# Designing a minibinder against Polaribacter shikimate kinase

Target, shikimate kinase from Polaribacter (possibly one domain of the protein): MKIVLLGYMASGKSSIGRRLSNLLSMNFLDLDDYISEQENMTIPAIFAQKGEVYFRTIEHKYLKEVLQKEEDFILALGGGTPCYAGNMDSVNKDKNSVSIYLKGSTPTMIDRLIRKKAKRPLVASLDDDKIPEFVAKHLFERRPFYEQAKQHISIDGKTKKEVAVEITALFNQIR

Starting design, a minibinder of 64 residues: MRELKRELRSLLAEFQDDWERNGKMTRRAKRLEREILRVIRKLKSKGVSSDEIMEIMFDVFGLP

Predicted complex (target, then binder):
Amino acid sequence: MKIVLLGYMASGKSSIGRRLSNLLSMNFLDLDDYISEQENMTIPAIFAQKGEVYFRTIEHKYLKEVLQKEEDFILALGGGTPCYAGNMDSVNKDKNSVSIYLKGSTPTMIDRLIRKKAKRPLVASLDDDKIPEFVAKHLFERRPFYEQAKQHISIDGKTKKEVAVEITALFNQIR
Amino acid sequence: MRELKRELRSLLAEFQDDWERNGKMTRRAKRLEREILRVIRKLKSKGVSSDEIMEIMFDVFGLP
């Protein structure tokens, strides 16, 4: 059984995933790290040398490869992964996977990105007063893909621990 | 619909040749990307599955 975490940047996929790894005694895997290891290239280098079409093709390939593994694990997707190549269909058709959208409202995601601006390359060069418009447009374009997840868990006003506990309860109910 | 799939294969082949030759994304390769995405959208609107589109991608790129 695989727990597939997805959501916008700064939604906590990795930190919540690591908490789940401890709570459920399941390994944690980040898809972008897996791609980078398999290609022996950083994600930015793949984009710069081979382009987005190629990246989204190998992203799809590695996603299907990881979903076919027999082990139980928690899989964190990249923020863009759900939006391309029918990847949400691939996750949702897999009988041994449950997809979970870590759902942050637009205000929540704006606040998090302002607080963590220096650590987020996509927004690092934006003035703080430009971040709300960027997030509103970018998240609006991506949300229809995220909403295809079989389960939605709000992160608004919750700690990472609270969200991880909610996911654990949901997983035990589905199992 | 066969013609659109043939167009996709041709564009992907040109795209791959361009970055294999140049070792980076050129202005021409970026233009080819936009055309590839346009053809993919058209194929999807006509009911072609993502799986079938990806099979074409894998075949042209030499991926297993």

The site on the target is mostly helical. It takes in F47 to Y54, including a loop residue at G51, and continues through R56, T57, I58, H60, K61 and K64. Alongside lie the loop residues Y84, A85 and G86, and the helical D89. All structures and binding outcomes here are computed, and none has been tested by experiment.

The starting binder has three helices. W19 in helix 1 rests against target K50 and Y54, and the loop residue M25 makes a backbone-to-backbone hydrogen bond with target A48. In helix 2, E33, I36 and L37 gather around target V53. Helix 3 contributes M54, F58 and F61, and the tail residues L63 and P64 meet target I58 and K61 respectively.

Each candidate carries replacements in the binder and is compared with the parent sequence, the best design up to that point.

## 1. K44R and F61A

Introducing K44R and F61A is predicted to lower binding sharply. In the parent, F61 of helix 3 lays its ring against target V53, Y54 and T57, while K44 of helix 2 has no lasting contact. The candidate cannot be placed on the target with confidence. Shrinking a phenyl ring to a methyl group is the likelier cause, since it would leave that largely nonpolar patch uncovered, but the replacements are not tested separately. Neither is kept.

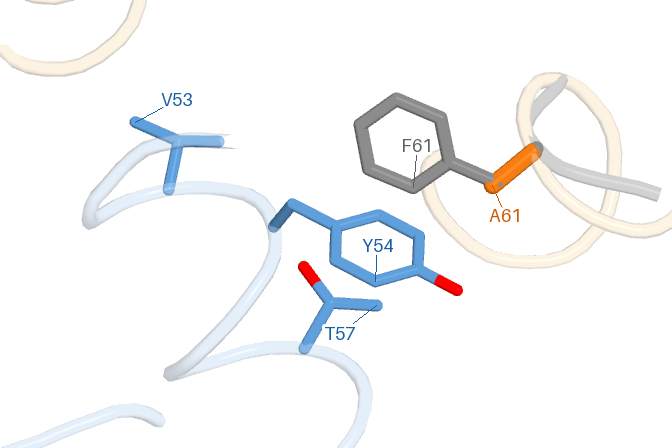
Binder F61A beside target V53, Y54 and T57, with the candidate laid onto the parent's pose; in the close-ups the old side chain is gray, the new one orange and target residues blue. Dashes in these pictures mark polar contacts in a single prediction; the text counts only contacts that most of the models share.

## 2. F15I, I36F and S50I

With F15I, I36F and S50I, the modelled interaction is essentially unaffected. F15 in helix 1 only grazes target K50, V53 and Y54, and isoleucine there makes no consistent contact. F36 in helix 2 leans on target V53 as I36 did, though the neighbouring binder L37 loses that contact. In helix 3, I50 settles against target A85, where serine merely brushed A85 and G86. Small gains and losses may cancel, and the parent sequence stays.

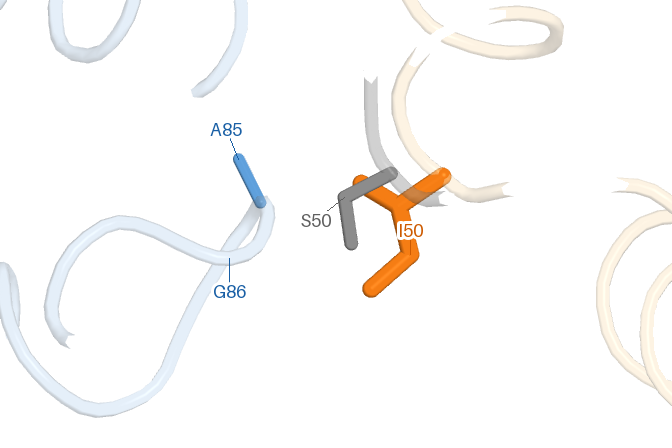
Binder S50I beside target A85 and G86.

## 3. M25E and F61L

The model estimates that M25E with F61L greatly diminishes binding. Besides its backbone bond, the loop residue M25 lies against target A48, K50 and G51. Glutamate could keep the backbone bond, but it puts a charge where a nonpolar chain sat. Leucine at binder position 61 is still hydrophobic, yet offers target V53, Y54 and T57 less surface than a flat ring. No reliable pose emerges, and either change could be responsible. Both are dropped.

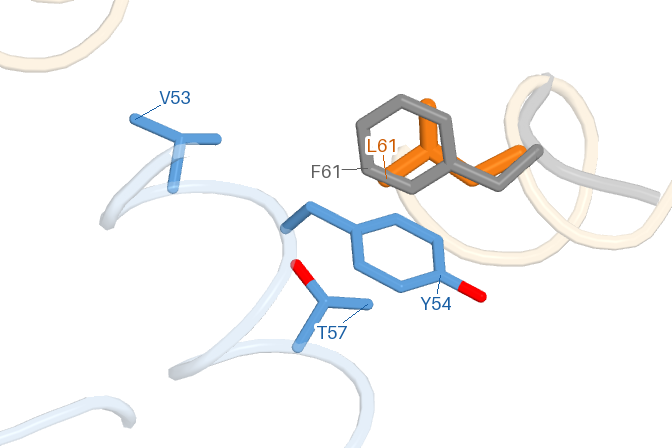
Binder F61L beside target V53, Y54 and T57, with the candidate laid onto the parent's pose.

## 4. S50H and M57Q

Following S50H and M57Q, predicted binding is enhanced. Both positions are in helix 3 and make only marginal contact in the parent. H50 now sits against target A85 and G86 and hydrogen bonds to the G86 backbone. Q57 hydrogen bonds to target T57, whereas methionine only skimmed V53 and T57.

Histidine offers both a ring surface and polar nitrogens, a good match for a loop with accessible backbone, and glutamine's amide is a natural partner for threonine. Either or both may account for the gain. This candidate becomes the parent sequence.

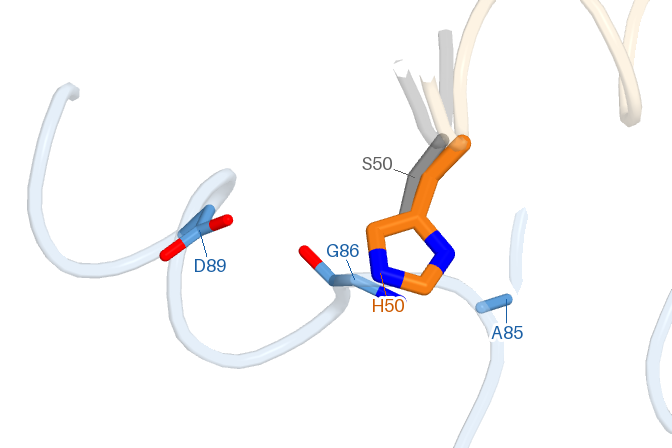
Binder S50H beside target A85, G86 and D89.

## 5. E33N and Q57R

Introducing E33N and Q57R is expected to weaken binding severely, and the model finds no dependable binding mode. In the parent, E33 reaches from helix 2 to hydrogen bond with the backbone of target E52 and V53. Those residues lie near the start of a helix, where free backbone NH groups typically welcome a carboxylate. Asparagine is shorter and uncharged. Arginine at binder position 57, longer and positively charged, may also fail to reproduce glutamine's bond to target T57. The parent is retained.

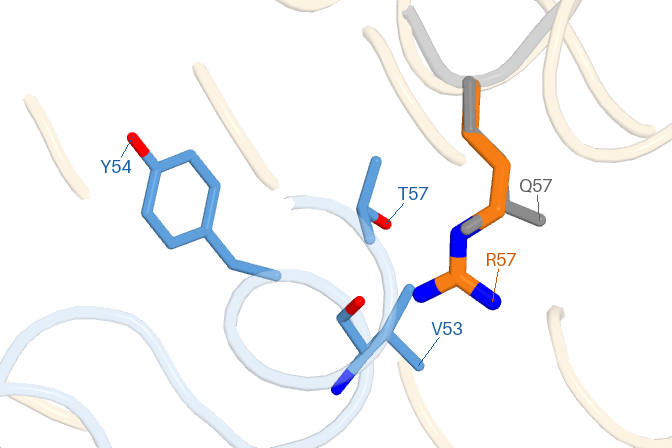
Binder Q57R beside target V53, Y54 and T57, with the candidate laid onto the parent's pose.

## 6. L12Y, F58M and F61K

Under L12Y, F58M and F61K, the predicted interaction is strongly disfavoured. Helix 3 loses both F58, which lies against target T57 and K61, and F61, which covers target V53, Y54 and T57. Lysine would bring a charge onto that patch, and tyrosine adds bulk in helix 1 where L12 just reached target V53. With no trustworthy pose, the blame cannot be divided, and none of these replacements is carried forward.

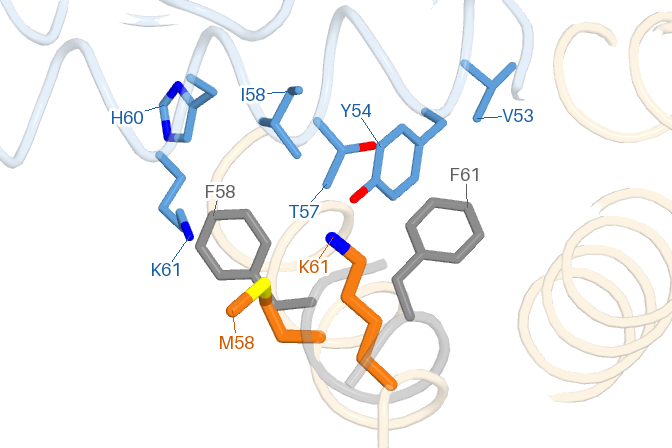
Binder F58M and F61K beside target V53, Y54, T57, I58, H60 and K61, with the candidate laid onto the parent's pose.

## 7. E33M and F61L

The model estimates a steep loss of binding from E33M and F61L. Methionine has roughly glutamate's reach but cannot match its hydrogen bonds to the backbone of target E52 and V53. Leucine again takes away the ring next to target V53 and Y54. Both changes plausibly loosen the grip on the same part of the target, and the binder's position becomes uncertain. The parent sequence stands.

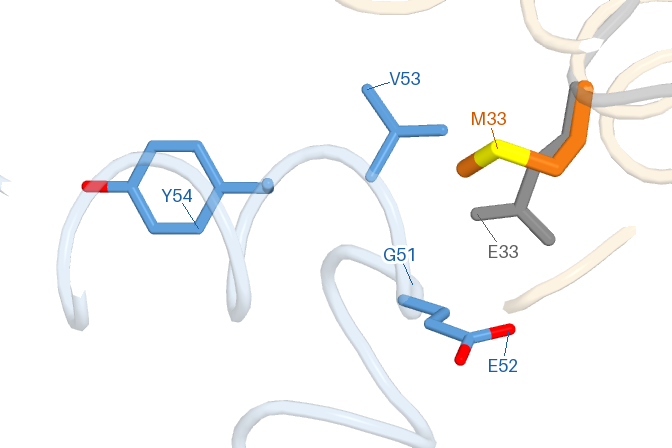
Binder E33M beside target G51, E52, V53 and Y54, with the candidate laid onto the parent's pose.

## 8. E33L and L63I

Following E33L and L63I, computed binding is greatly reduced, with no well-defined pose. Leucine at binder position 33 has no polar group to offer the backbone of target E52 and V53. In the tail, L63 rests on target I58, and isoleucine changes its branching while keeping its size and hydrophobicity. The lost carboxylate seems the more probable cause, although L63I is not cleared. Both are discarded.

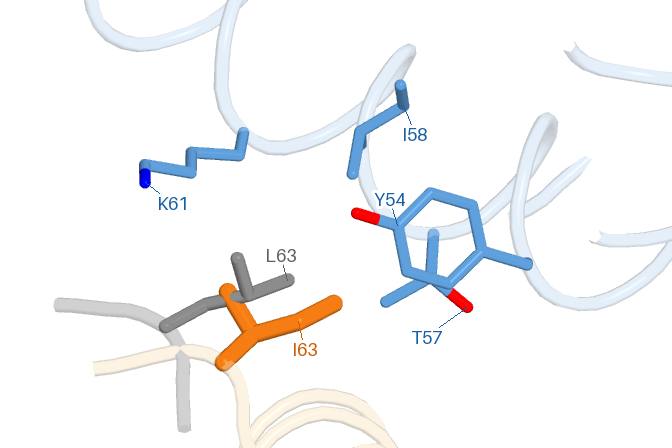
Binder L63I beside target Y54, T57, I58 and K61.

## 9. E33Y and M54L

Introducing E33Y and M54L is predicted to lower binding substantially. The binder takes up a different pose, in which Y33 lies against target F145 and Q148, in place of glutamate's bonds to E52 and V53. In helix 3, M54 contacted target T57, H60 and A85, whereas L54 meets R56, T57, Y84 and A85. The shift suggests that E33 helps set the binder's orientation, and the new contacts do not appear to compensate. The parent is unchanged.

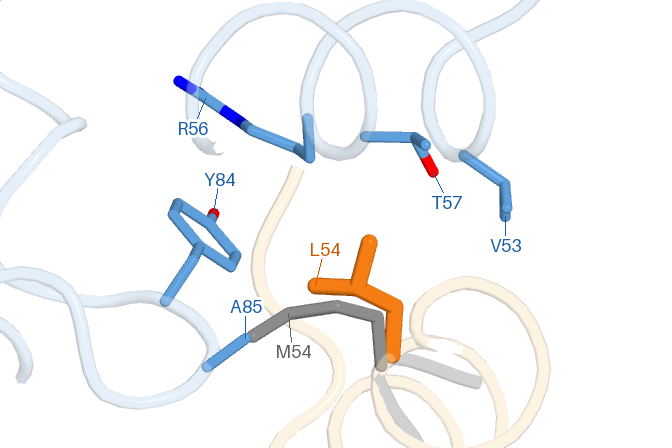
Binder M54L beside target V53, R56, T57, Y84 and A85, with the parent binder laid onto the candidate's pose.

## 10. E33K and H50V

With E33K and H50V, the modelled interaction is heavily disfavoured. Lysine reverses the charge facing the backbone of target E52 and V53, and cannot accept hydrogen bonds from it. Valine has no side-chain group to replace the bond from H50 to target G86. Polar anchors at separate parts of the site are thus removed together, which may be why no convincing complex results. Neither replacement is adopted.

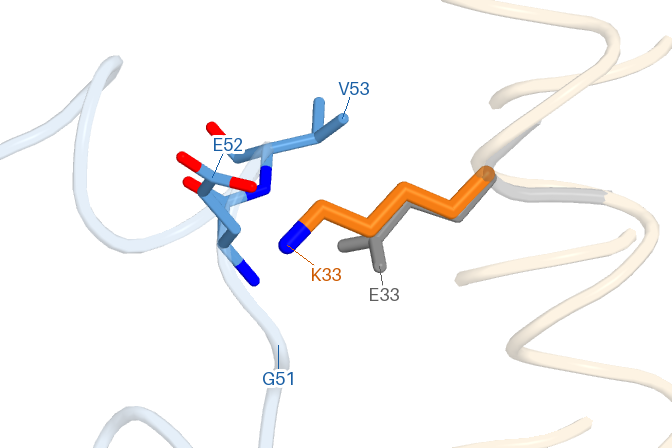
Binder E33K beside target G51, E52 and V53, with the candidate laid onto the parent's pose.

## 11. K24E and L37A

The model estimates that K24E with L37A markedly diminishes binding, leaving the pose unresolved. The loop residue K24 has only glancing contact with target A48 and Q49, while L37 in helix 2 presses on target V53. Alanine probably leaves a gap beside that valine, though the charge reversal in the loop could contribute too. The parent sequence remains.

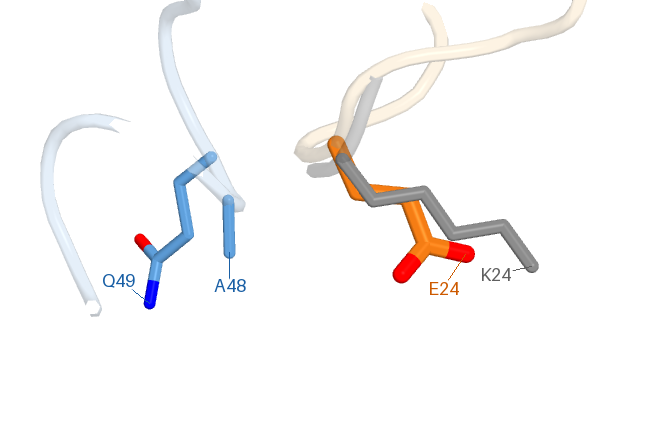
Binder K24E beside target A48 and Q49.

## 12. W19Y, I36A and F61L

Following W19Y, I36A and F61L, expected binding falls a long way. Each replacement shrinks a side chain in the interface: W19 against target K50 and Y54, I36 against V53, and F61 against V53, Y54 and T57. Nonpolar coverage presumably thins across all three helices, and the model cannot settle on a placement. The replacements are set aside.

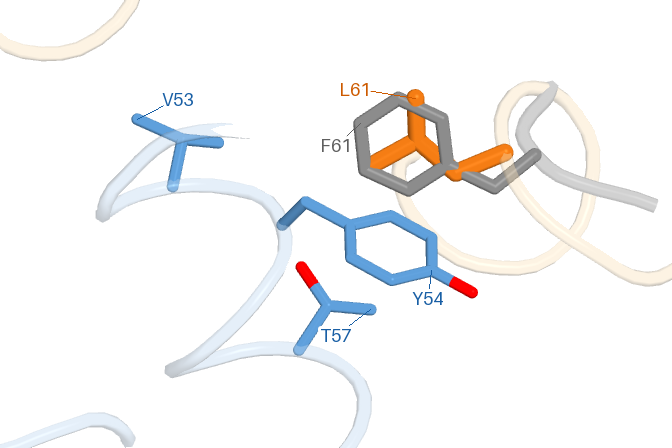
Binder F61L beside target V53, Y54 and T57, with the candidate laid onto the parent's pose.

## 13. F15L and F58Y

Introducing F15L and F58Y is predicted to raise binding. Y58 keeps phenylalanine's contacts with target T57 and K61, and adds hydrogen bonds to H60 and to the backbone of K61. L15 only brushes target V53, while F15 was loosely in touch with K50, G51, V53 and Y54. Elsewhere, binder E33 shifts its close contact from target E52 to G51.

The tyrosine is the more plausible source of the gain, since it adds a hydroxyl without giving up the ring, but it is not tested alone. Both replacements enter the parent sequence.

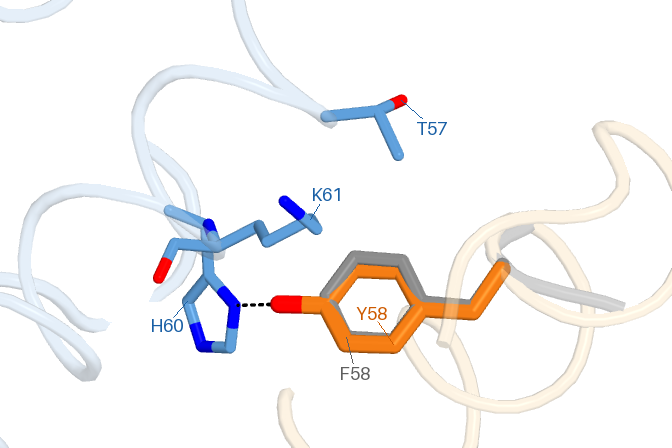
Binder F58Y beside target T57, H60 and K61.

## 14. Q57S, Y58R and F61V

Under Q57S, Y58R and F61V, the computed interaction is much less favourable, and no credible pose is found. All three lie in helix 3. Serine may be too short to reach target T57, arginine brings a positive charge close to target H60 and K61, and valine can cover little of the V53 and Y54 surface. Any of these could undermine the helix's fit, and the parent is kept.

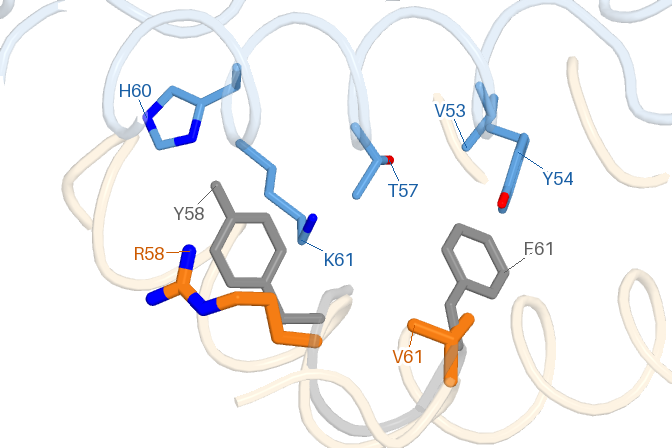
Binder F61V and Y58R beside target V53, Y54, T57, H60 and K61, with the candidate laid onto the parent's pose.

## 15. L15Y, E35Q and L37W

The model estimates that L15Y, E35Q and L37W together boost binding. Where L15 hardly reached target V53, Y15 rests against it and hydrogen bonds to the backbone of target K50, V53 and Y54. W37 extends leucine's contact with V53 to target E52, R56 and Y84. Position 35 in helix 2 has no persistent contact before or after, and binder E33 moves back from target G51 to E52.

Tyrosine's hydroxyl seems to reach backbone groups that phenylalanine, leucine and isoleucine cannot bond with, while the broad indole can lie across several long side chains. Their separate shares are unknown. All three replacements pass into the parent sequence.

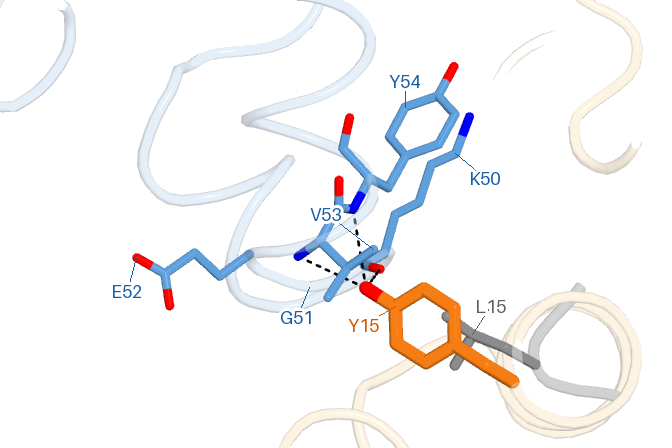
Binder L15Y beside target K50, G51, E52, V53 and Y54.

## 16. Y15I and Q57Y

Following Y15I and Q57Y, predicted binding is sharply reduced. I15 makes no regular contact, so tyrosine's bonds to the target backbone disappear. Y57 lies against target V53 and T57 but lacks glutamine's hydrogen bond. Binder W37 also loses target R56, while E33 picks up G51. Isoleucine at position 15 appeared harmless in candidate 2, but there it displaced no hydrogen bonds. Here, added nonpolar contact seems a poor trade for the lost polar ones, and the parent stays.

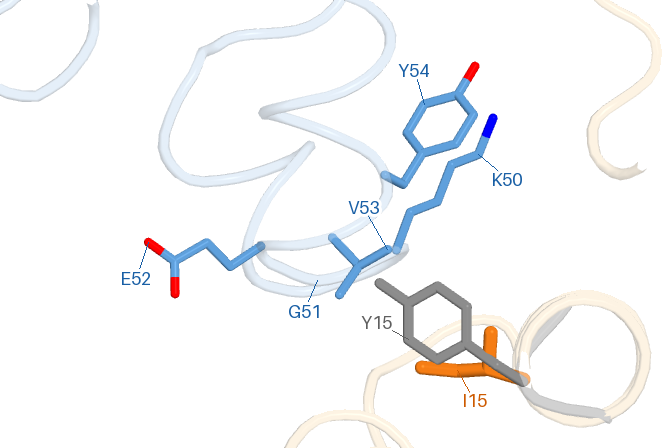
Binder Y15I beside target K50, G51, E52, V53 and Y54.

## 17. W37M and M54A

Introducing W37M and M54A is expected to lower binding considerably. M37 holds none of tryptophan's contacts with target E52, V53, R56 and Y84. A54 only grazes target H60, where methionine spanned T57, H60 and A85.

Helix 1 also readjusts. Binder Y15 trades its bonds to the backbone of target K50 and Y54 for one to E52, and W19 slips from target Y54 toward A48 and Q49. Removing bulk on one side of the interface thus appears to disturb the other. Neither replacement is retained.

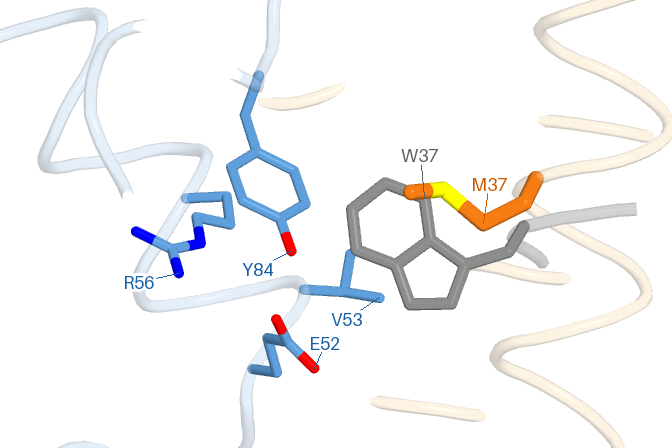
Binder W37M beside target E52, V53, R56 and Y84.

## 18. L12W and G23T

With L12W and G23T, the modelled interaction is strongly disfavoured, and the binder has no clear placement. L12 in helix 1 and G23 in the loop make only faint contact, with target V53 and Q49 respectively, so lost contacts do not explain the result. Tryptophan may crowd its neighbours, or the loop may need a backbone shape that glycine allows. The parent sequence is left as it is.

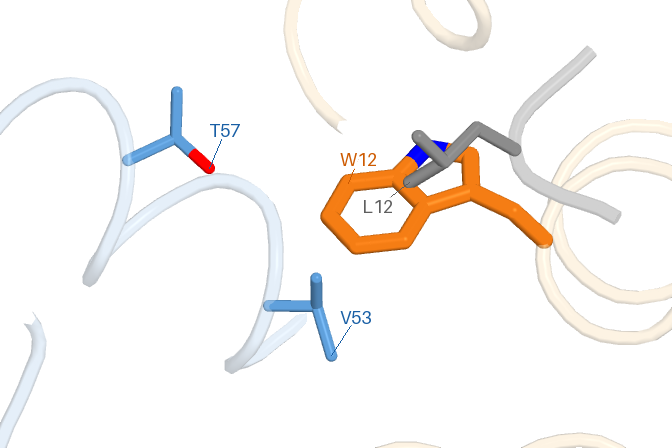
Binder L12W beside target V53 and T57.

## The best design

Candidate 15 is the best overall, with this sequence: MRELKRELRSLLAEYQDDWERNGKMTRRAKRLERQIWRVIRKLKSKGVSHDEIMEIQYDVFGLP

It differs from the start by F15Y, E35Q, L37W, S50H, M57Q and F58Y. Its predicted binding is far better than that of the starting design, and its interface is modelled with confidence.

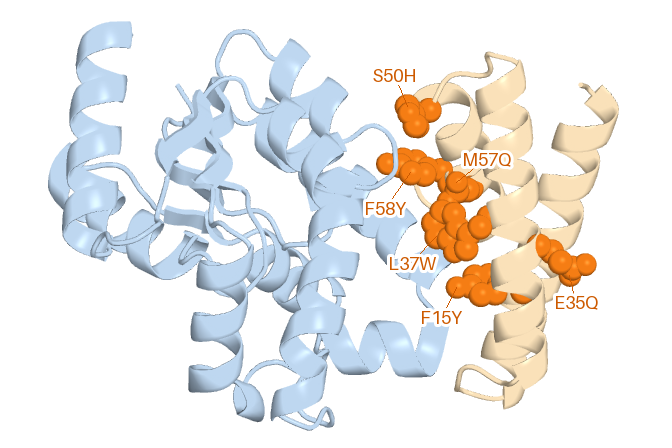
The whole final complex, with the target in pale blue, the binder in pale orange and the side chains that differ from the start as orange spheres.

## What this target wants from a binder

The predictions favour close nonpolar coverage of target V53 and Y54, surrounded by well-placed hydrogen bonds. Because replacements always come in groups, the preference at any one position is an inference.

The coverage comes from binder F61, W19, I36 and W37, with M25 and M54 on the flanks. Large aromatic side chains are favoured at 19, 37 and 61, and a sizeable hydrophobic one at 36. Every candidate that replaces F61, even with leucine, has much weaker predicted binding, and the same holds for E33, whose carboxylate appears suited to the backbone of target E52 and V53.

The other favoured side chains mostly combine a ring with a polar group: tyrosine at 15 for the backbone of target K50, V53 and Y54, histidine at 50 for target G86, and tyrosine at 58 for target H60 and K61. Glutamine at 57 supplies a partner for target T57.

The predictions argue against shrinking the side chains around target V53, putting a charge at binder position 25 or 61, and exchanging hydrogen bonds for nonpolar contact alone. Light contact does not guarantee room for more bulk either: both candidates that enlarge binder L12 fare badly in the model.